Fitting an antibody to a bacterial thioredoxin family protein

The surface this binder covers is a patch of helix, loop and strand on a bacterial thioredoxin family protein, with charged side chains scattered among greasy ones. The binder is an antibody Fv, a pair of heavy and light variable domains. Every structure and outcome here is computed, not measured.

Target sequence: MLKEINEACLDGFLVHPVAVLIFSSPWCTSCKKLATSLEGLCRRLESRVAFGMCDISANPSIPSKMQVFSVPALIVFKEGREVRRLQGQASEAEISKALEVYL

Starting binder: VH: QVQLVQSGAEVKKPGASVKVSCKASGYTFTEFYMHWVRQAPGQGLEWMGWIDTEDGETNYAQKFQGRVTMTRDTSISTAYMELSRLRSDDTAVYYCARSIKTTYFTKYFVFRYWGQGTLVTVSS VL: DIQMTQSPSSLSASVGDRVTITCRASQSISDYLNWYQQKPGKAPKLLIYAADSLRSGVPSRFSGSGSGTDFTLTISSLQPEDFATYYCQQGGSDYVTFGQGTKVEIK

Predicted complex (target, then binder):
Amino acid sequence: MLKEINEACLDGFLVHPVAVLIFSSPWCTSCKKLATSLEGLCRRLESRVAFGMCDISANPSIPSKMQVFSVPALIVFKEGREVRRLQGQASEAEISKALEVYL
Amino acid sequence: QVQLVQSGAEVKKPGASVKVSCKASGYTFTEFYMHWVRQAPGQGLEWMGWIDTEDGETNYAQKFQGRVTMTRDTSISTAYMELSRLRSDDTAVYYCARSIKTTYFTKYFVFRYWGQGTLVTVSS
Amino acid sequence: DIQMTQSPSSLSASVGDRVTITCRASQSISDYLNWYQQKPGKAPKLLIYAADSLRSGVPSRFSGSGSGTDFTLTISSLQPEDFATYYCQQGGSDYVTFGQGTKVEIK
Repeated sequence: MLKEINEACLDGFLVHPVAVLIFSSPWCTSCKKLATSLEGLCRRLESRVAFGMCDISANPSIPSKMQVFSVPALIVFKEGREVRRLQGQASEAEISKALEVYL
Repeated sequence: QVQLVQSGAEVKKPGASVKVSCKASGYTFTEFYMHWVRQAPGQGLEWMGWIDTEDGETNYAQKFQGRVTMTRDTSISTAYMELSRLRSDDTAVYYCARSIKTTYFTKYFVFRYWGQGTLVTVSS
Repeated sequence: DIQMTQSPSSLSASVGDRVTITCRASQSISDYLNWYQQKPGKAPKLLIYAADSLRSGVPSRFSGSGSGTDFTLTISSLQPEDFATYYCQQGGSDYVTFGQGTKVEIK
């Protein structure tokens, strides 16, 4: 469902026209709730949006380079550039609205 | 919509130079690399290099180092490729193609948008 | 330089056939491999990026697979508009290399 993103695949993931990267950790229950709440959106948009997840404990360099200091966090990329950032819990509706202008 | 429109066909003699233009529209010109790729008649695709349209930094394929110059004019969103000391085997269609500039660990070039191509014929 | 070798150089096929084209890199390129279609007189058209990601608007009969050094483009049921030349391209280094191309012709 969400692609696991590490250093080896990040740049390949970011060449998708629209990409959404979610930052998570093993001890973050709100991160798991966020991922579950996005299952419907991910299915609806799988042909148009790449969805990925970065475990910050396994991949500390990625959040460092993107200045992500807490989880959950979500970054929207358009053609490799960050265009929107949502920190903390966000509803499917908020995320869908944030994506709409870039689709 | 993203569009790349190239200058028209050229006929040149050996030893001359040619300058091909690629006018971009439908996106922020300075946010992407512009690449040049050529194709000789009946042959495959050959990458020539890229230019960073923001600051003018270039990276040329080794084969063309010393003969190719890539430039841009940001005020008119146009990239240029100039090839000097032309030979008959430089006869080819020359394409511009756009790629993203943002990389974190590994450069990865994907060409979603191409110009229509410019035929350059070099004959004595 | 990373060399890209396509097989076959050309093939003849009928409408409805399953077509498979392979591309081999001289060293690992992870999944940083693209596939293009080119018709005579036209610019190349991106079909697949990141080895297996289908560009929006490309028919689902096209698929890509592979990682590392060995990659495959498959057309599950060849259509009349698919007769073209196909190129693989590595994009995961400081420079770009194309395969030599595979011409798909009508039988």

Numbering runs sequentially along each chain rather than following an antibody scheme. Binder residues are marked heavy or light, and unmarked residues are the target's. Each round makes replacements in the parent, the best design so far.

1. Q: Do heavy Val110 to Leu and light Tyr32 to Arg damage binding? A: They don't; predicted binding is stable. In CDR-H3, heavy Leu110 rests on Val15 as valine does. In CDR-L1, light Arg32 keeps the hydrogen bond to the Ala8 backbone but gives up the ring's contact with Gly12. The parent stays.

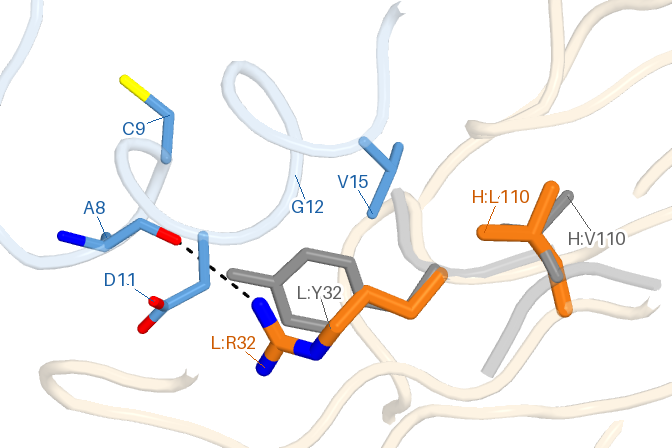
Light Tyr32 to Arg and heavy Val110 to Leu near Ala8, Gly12 and Val15, with old side chains gray, new ones orange and target residues blue. Each close-up shows one of several predicted models, with close polar atoms joined by dashes; the text goes by what most predictions agree on, which may be fewer bonds.

2. Q: How does a variant with heavy Glu31 to Asp and light Tyr32 to Lys compare with the parent? A: It is predicted to bind more tightly. Heavy Asp31, in CDR-H1, keeps the salt bridge to Arg81 with a shorter side chain. Light Lys32 holds the Ala8 backbone and loses Gly12, while heavy Tyr104 gains a backbone hydrogen bond to Lys65. Neither replacement can take sole credit, and both carry forward.

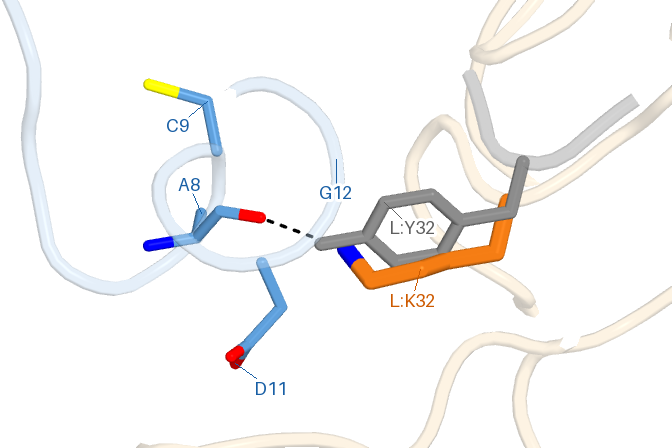
Light Tyr32 to Lys beside Ala8, Asp11 and Gly12.

3. Q: With heavy Arg98 to Tyr, heavy Thr106 to Ser, light Lys32 to Arg and light Ala50 to Val, would binding get stronger? A: No, it is expected to weaken. Heavy Arg98 forms a salt bridge with Glu79 that neutral tyrosine cannot, a plausible cause. Heavy Ser106 and light Arg32 keep the existing hydrogen bonds, and light Val50 only grazes the target. Light Ser53 gains a bond to His16, but heavy Tyr104 loses its bond to Lys65.

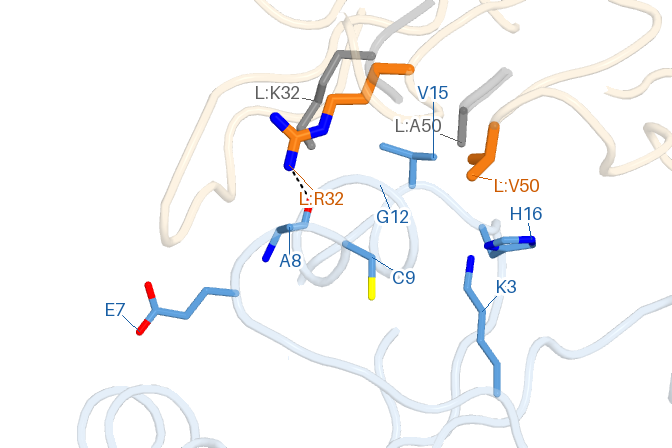
Light Lys32 to Arg and light Ala50 to Val near Ala8, Gly12, Val15 and His16.

4. Q: True or false: would heavy Phe105 to Gly with heavy Arg112 to Phe outperform the parent? A: True, in the prediction. Glycine surrenders the ring's contacts with Glu7, Leu10, Ser61, Ile62 and Lys65, plus a backbone bond to Asp11. Heavy Phe112 stays against Pro17 but loses the bond to the Val15 backbone. Meanwhile heavy Thr102 reaches Leu14, heavy Thr103 pairs backbones with Gly80, and heavy Tyr104 trades Leu10 and Asp11 for Phe77. Flexible glycine may let CDR-H3 settle better. This becomes the parent.

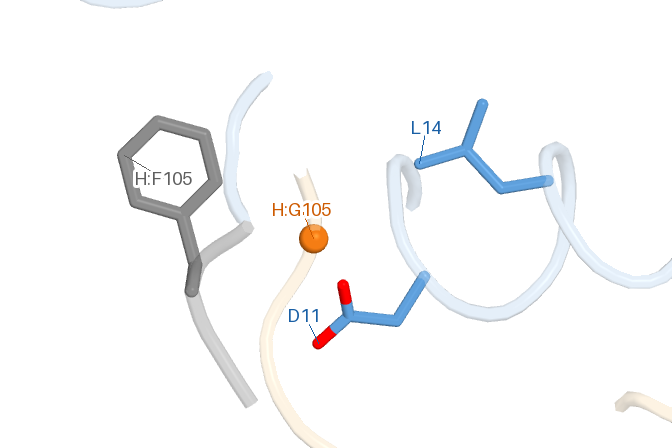
Heavy Phe105 to Gly near Asp11 and Leu14, with the old binder laid onto the new pose.

5. Q: Do heavy Gly105 to Phe, heavy Tyr108 to His, heavy Tyr113 to Thr and light Ser56 to Val make binding less or more avid? A: Less avid, as modelled. The restored phenylalanine recovers its contacts and the loop's earlier arrangement returns, which supports glycine as the cause of that shift. Heavy His108 keeps Val15 but loses Asp11 and Gly12. The other two positions are peripheral.

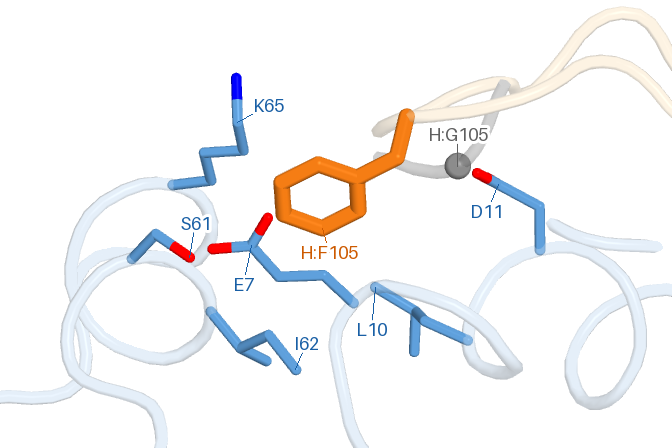
Heavy Gly105 to Phe near Glu7, Leu10, Ile62 and Lys65, with the old binder laid onto the new pose.

6. Q: Would heavy Ile100 to Pro, Thr102 to Ile, Thr103 to Tyr and Thr106 to Gly hurt the grip? A: No, predicted binding holds steady. Heavy Pro100 keeps Val15 but loses Glu79, and heavy Tyr103 drops the backbone pairing with Gly80. Heavy Ile102 leaves Gly80 to cover Asp11, Leu14 and Val15, while heavy Gly106 holds Asp11 by backbone alone. Gains and losses may cancel, and the parent stays.

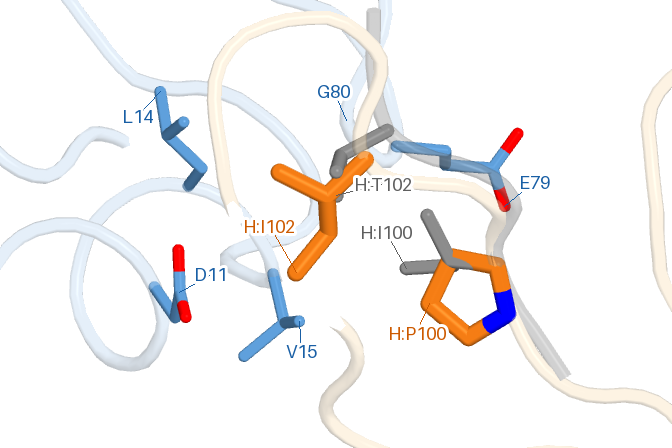
Heavy Thr102 to Ile and Ile100 to Pro near Leu14, Val15 and Glu79.

7. Q: Do heavy Phe32 to Asp and heavy Thr106 to Ile damage binding? A: They do; predicted binding suffers. Heavy Phe32 lies against Glu79, whereas aspartate makes no lasting contact and would suit an acidic neighbour poorly. Heavy Ile106 loses the side-chain bond to Asp11, but so does the glycine tolerated in round 6, which makes the missing ring the likelier cause.

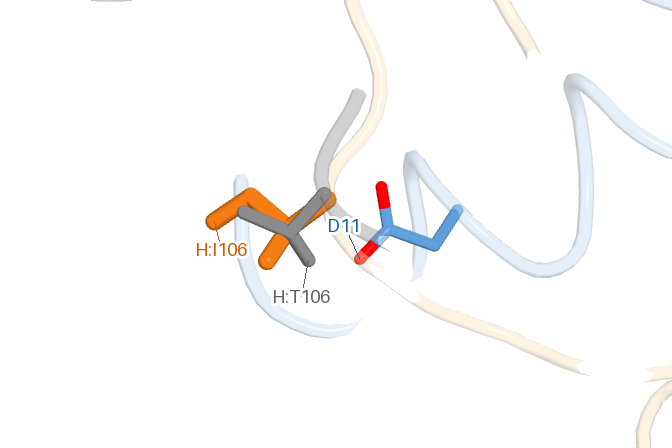
Heavy Thr106 to Ile beside Asp11.

8. Q: How does a variant with heavy Tyr104 to Trp, heavy Val110 to Glu, light Ser30 to Thr and light Tyr49 to Val bind? A: Far more weakly than the parent, by prediction. Heavy Trp104 keeps Lys65, Met66 and Phe77 and adds Leu14, but loses tyrosine's hydrogen bond to Glu82. In the framework, light Tyr49 covers Val15 and His16 and hydrogen-bonds to the latter; valine hardly reaches either. Heavy Glu110 puts charge against greasy Val15, and heavy Lys101 nears the like-charged Arg81. Light Thr30 stays marginal. Several changes could share the blame.

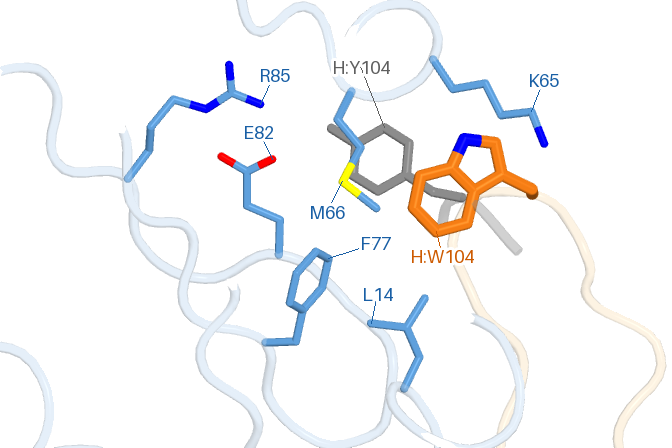
Heavy Tyr104 to Trp among Lys65, Met66, Phe77 and Glu82.

9. Q: With heavy Asp31 to Thr, heavy Lys107 to Ser, light Tyr49 to His and light Ser53 to Ala, would binding get stronger? A: No, the model has it weakening. Heavy Thr31 loses the Arg81 salt bridge. Light His49 still meets His16, but without the hydrogen bond or the Val15 contact. The other two positions scarcely touch the target, so these losses probably matter more.

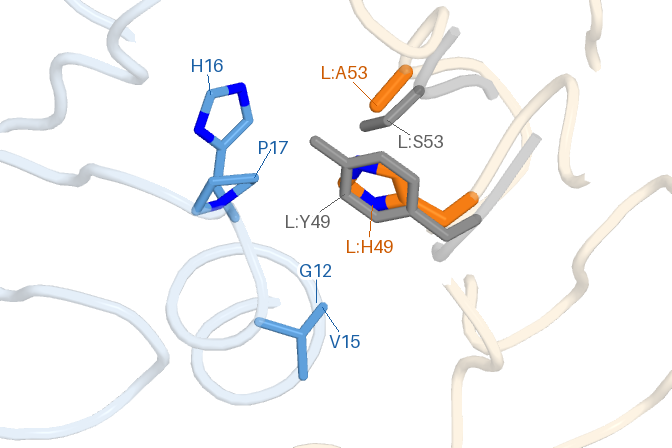
Light Tyr49 to His and light Ser53 to Ala near Val15 and His16.

10. Q: True or false: would heavy Phe32 to Leu, Thr102 to Ile, Thr106 to Tyr and Tyr108 to His outperform the parent? A: False; predicted binding falls sharply. Heavy Leu32 loses Glu79, heavy His108 loses Asp11 and Gly12, and heavy Ile102 trades Gly80 for Val15. Heavy Tyr106 gives up hydrogen bonding to Asp11 for Glu7 and Lys65, and leans on Leu10 and Leu14. Its bulk may displace the loop, since heavy Tyr104 loses Phe77 and Glu82.

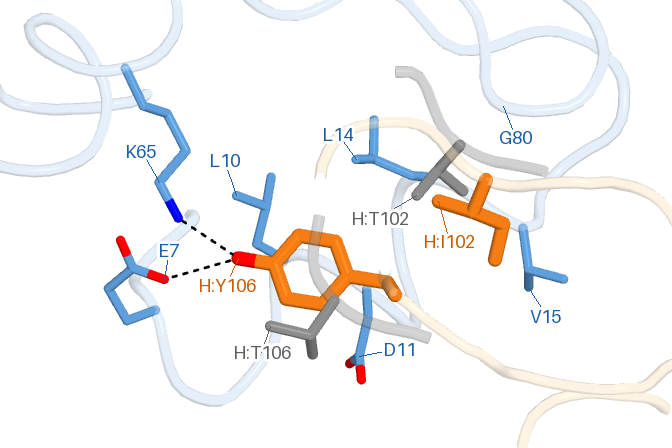
Heavy Thr106 to Tyr and Thr102 to Ile near Glu7, Asp11, Leu14 and Lys65.

11. Q: Do heavy Asp31 to Tyr and heavy Tyr113 to Phe make binding less or more avid? A: About equally avid, as computed. Heavy Tyr31 lies against Arg81 without a salt bridge, and heavy Phe113 loses only a faint contact with Glu79. The salt bridge seems dispensable when close packing remains, which threonine lacks in round 9. The parent stays.

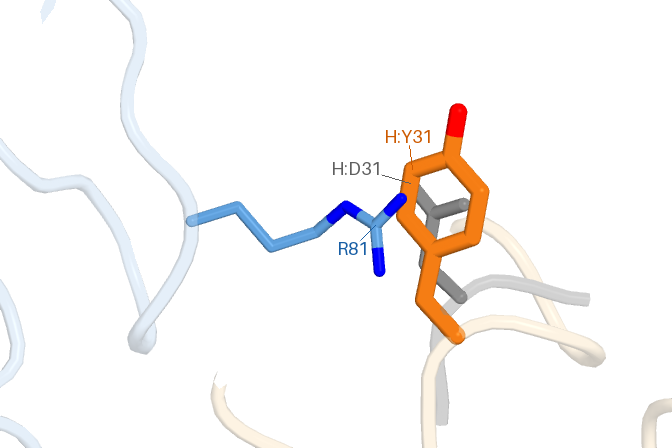
Heavy Asp31 to Tyr beside Arg81.

12. Q: Would heavy Lys101 to Pro and heavy Thr106 to Glu hurt the grip? A: Yes, they are predicted to weaken it. Heavy Glu106 keeps the backbone bond to Asp11 but puts a negative charge beside it, probably causing repulsion. Heavy Pro101 loses slight contacts around Gly80 and may constrain the loop, as heavy Thr102 also leaves that residue.

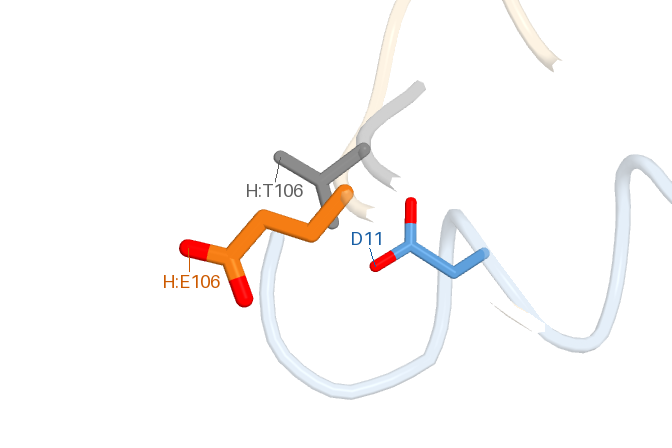
Heavy Thr106 to Glu beside Asp11.

13. Q: Do heavy Phe32 to Tyr and heavy Thr106 to Arg damage binding? A: They don't; modelled binding is stable. Heavy Tyr32 keeps a ring against Glu79 and adds a hydrogen bond. Heavy Arg106 holds Asp11 by backbone only, forming no salt bridge despite its charge. Neither is kept.

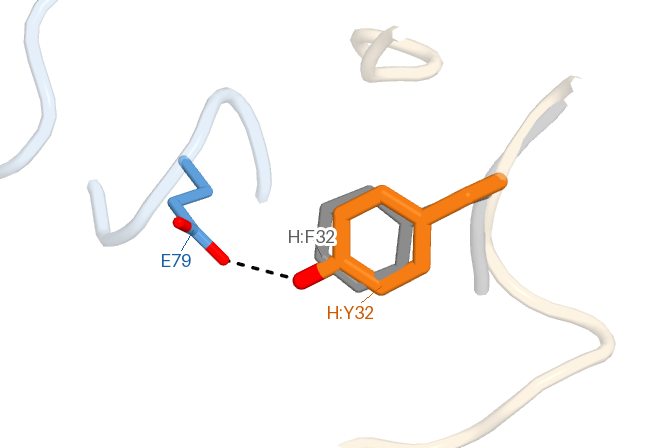
Heavy Phe32 to Tyr beside Glu79.

14. Q: How does a variant with heavy Thr102 to Leu and heavy Tyr104 to Asp compare? A: It is expected to bind more weakly. Heavy Asp104 gains a salt bridge with Lys65, but abandons Met66, Phe77 and Glu82 and sits near the like-charged Asp11. Heavy Leu102 trades Gly80 for Asp11, and heavy Thr106 loses its backbone bond. The salt bridge seems a poor substitute for the ring.

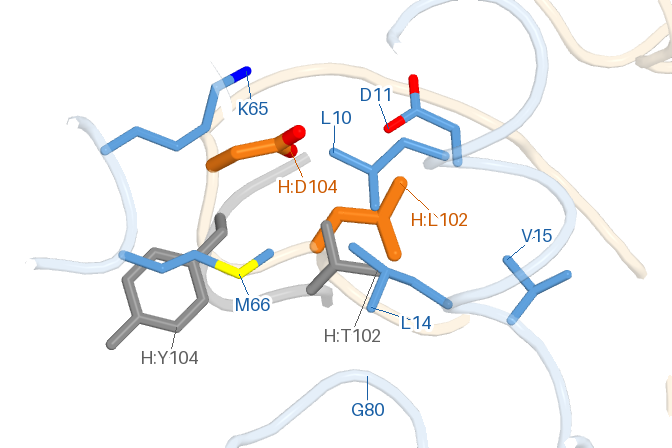
Heavy Tyr104 to Asp and Thr102 to Leu near Asp11, Leu14, Lys65 and Met66.

15. Q: With heavy Thr102 to Ile and heavy Thr106 to Gly, would binding get stronger? A: No, it is predicted to stay about the same. As in round 6, isoleucine leaves Gly80 to span Asp11, Leu14 and Val15, and glycine keeps the backbone bond to Asp11. Extra greasy contact may offset the lost threonine side-chain bond. The parent stays.

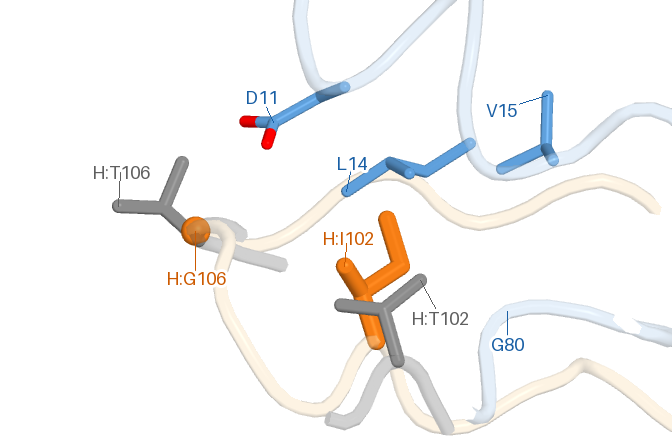
Heavy Thr102 to Ile and Thr106 to Gly near Asp11, Leu14 and Val15.

16. Q: True or false: would heavy Arg98 to His, heavy Gly105 to Pro, light Asp31 to Ala and light Tyr49 to Thr outperform the parent? A: False; it is predicted to do far worse. No reliable bound arrangement emerges, so the new contacts are unknown. The replacements remove the arginine that pairs with Glu79, the ring covering Val15 and His16, and a flexible glycine, any of which could matter.

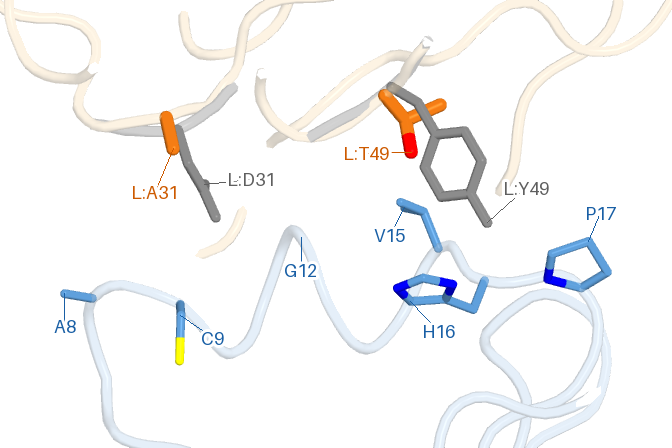
Light Tyr49 to Thr and light Asp31 to Ala near Ala8, Val15 and His16, with the variant laid onto the earlier design's pose.

17. Q: Do heavy Ile100 to Gly and heavy Tyr108 to Arg make binding less or more avid? A: Much less avid, as modelled. Heavy Gly100 gains a backbone bond to Glu79 but no longer covers Val15. Heavy Arg108 forms a salt bridge with Asp11 but leaves Gly12. Nearby, heavy Thr102 loses Leu14 and heavy Thr106 its backbone bond to Asp11. New polar contacts apparently fail to replace the snug fit.

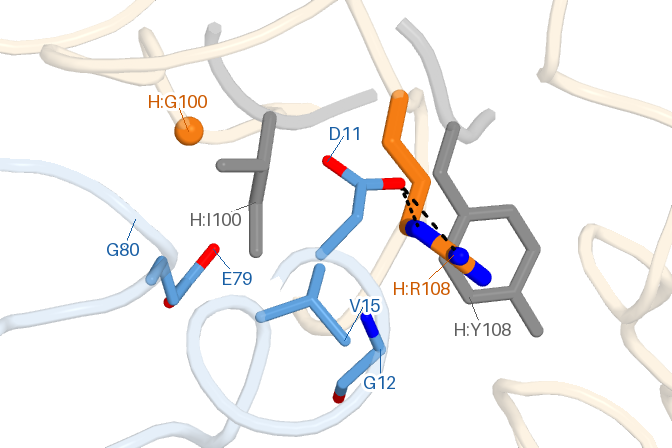
Heavy Tyr108 to Arg and Ile100 to Gly near Asp11, Gly12, Val15 and Glu79.

18. Q: Would heavy Thr102 to Leu, heavy Thr103 to Gln, heavy Thr106 to Gly and light Arg55 to Glu hurt the grip? A: No, they are predicted to improve it. Heavy Leu102 leaves Gly80 to cover Asp11, Leu14 and Val15. Heavy Gln103 keeps the backbone pairing with Gly80, lies against Arg81 and hydrogen-bonds to the Glu82 backbone. Heavy Gly106 holds Asp11 by backbone alone, and light position 55 has no lasting contact either way. The similar pair in round 15 only ties, so glutamine is an appealing explanation, though nothing isolates it. All four carry forward.

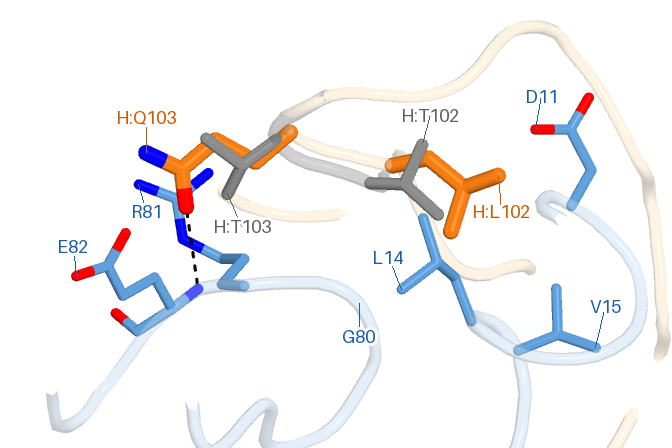
Heavy Thr102 to Leu and Thr103 to Gln near Leu14, Val15, Gly80, Arg81 and Glu82.

This design is the overall best, combining rounds 2, 4 and 18. It is predicted to bind far better than the starting antibody, with a confidently modelled interface in which light Lys32 forms a salt bridge with Asp11.

Final binder: VH: QVQLVQSGAEVKKPGASVKVSCKASGYTFTDFYMHWVRQAPGQGLEWMGWIDTEDGETNYAQKFQGRVTMTRDTSISTAYMELSRLRSDDTAVYYCARSIKLQYGGKYFVFFYWGQGTLVTVSS VL: DIQMTQSPSSLSASVGDRVTITCRASQSISDKLNWYQQKPGKAPKLLIYAADSLESGVPSRFSGSGSGTDFTLTISSLQPEDFATYYCQQGGSDYVTFGQGTKVEIK

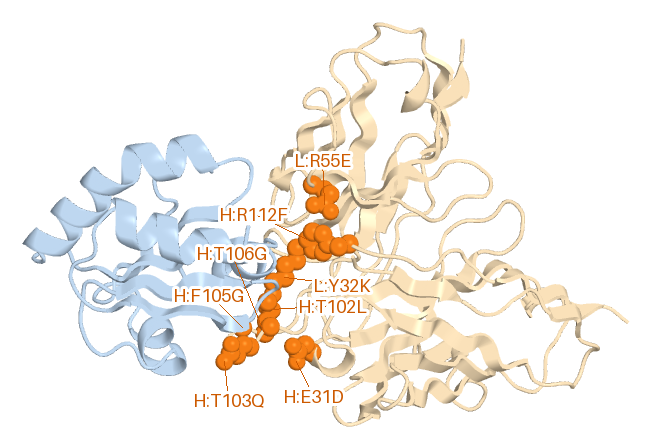
The final complex, with the target pale blue, the binder pale orange and side chains that differ from the start as orange spheres.

What does this target want? The predictions favor nonpolar cover over Leu14 and Val15, supplied by heavy Ile100, Leu102 and Val110, with heavy Phe112 against Pro17. They favor tyrosine at heavy 104 for Met66, Phe77 and Glu82, at heavy 108 for Gly12 and Val15, and at light 49 for Val15 and His16. Glu79 is best met by heavy Arg98 and an aromatic ring at heavy 32, Arg81 by an acid or tyrosine at heavy 31, and Asp11 by light Lys32. Glycines at heavy 105 and 106 suit the loop, with heavy Gln103 reaching the backbone of Gly80 and Glu82.

Since every variant combines replacements, these preferences remain inferences. The predictions disfavor acids beside Asp11 or Glu79, shrinking the three key tyrosines, and giving up close packing to win a salt bridge.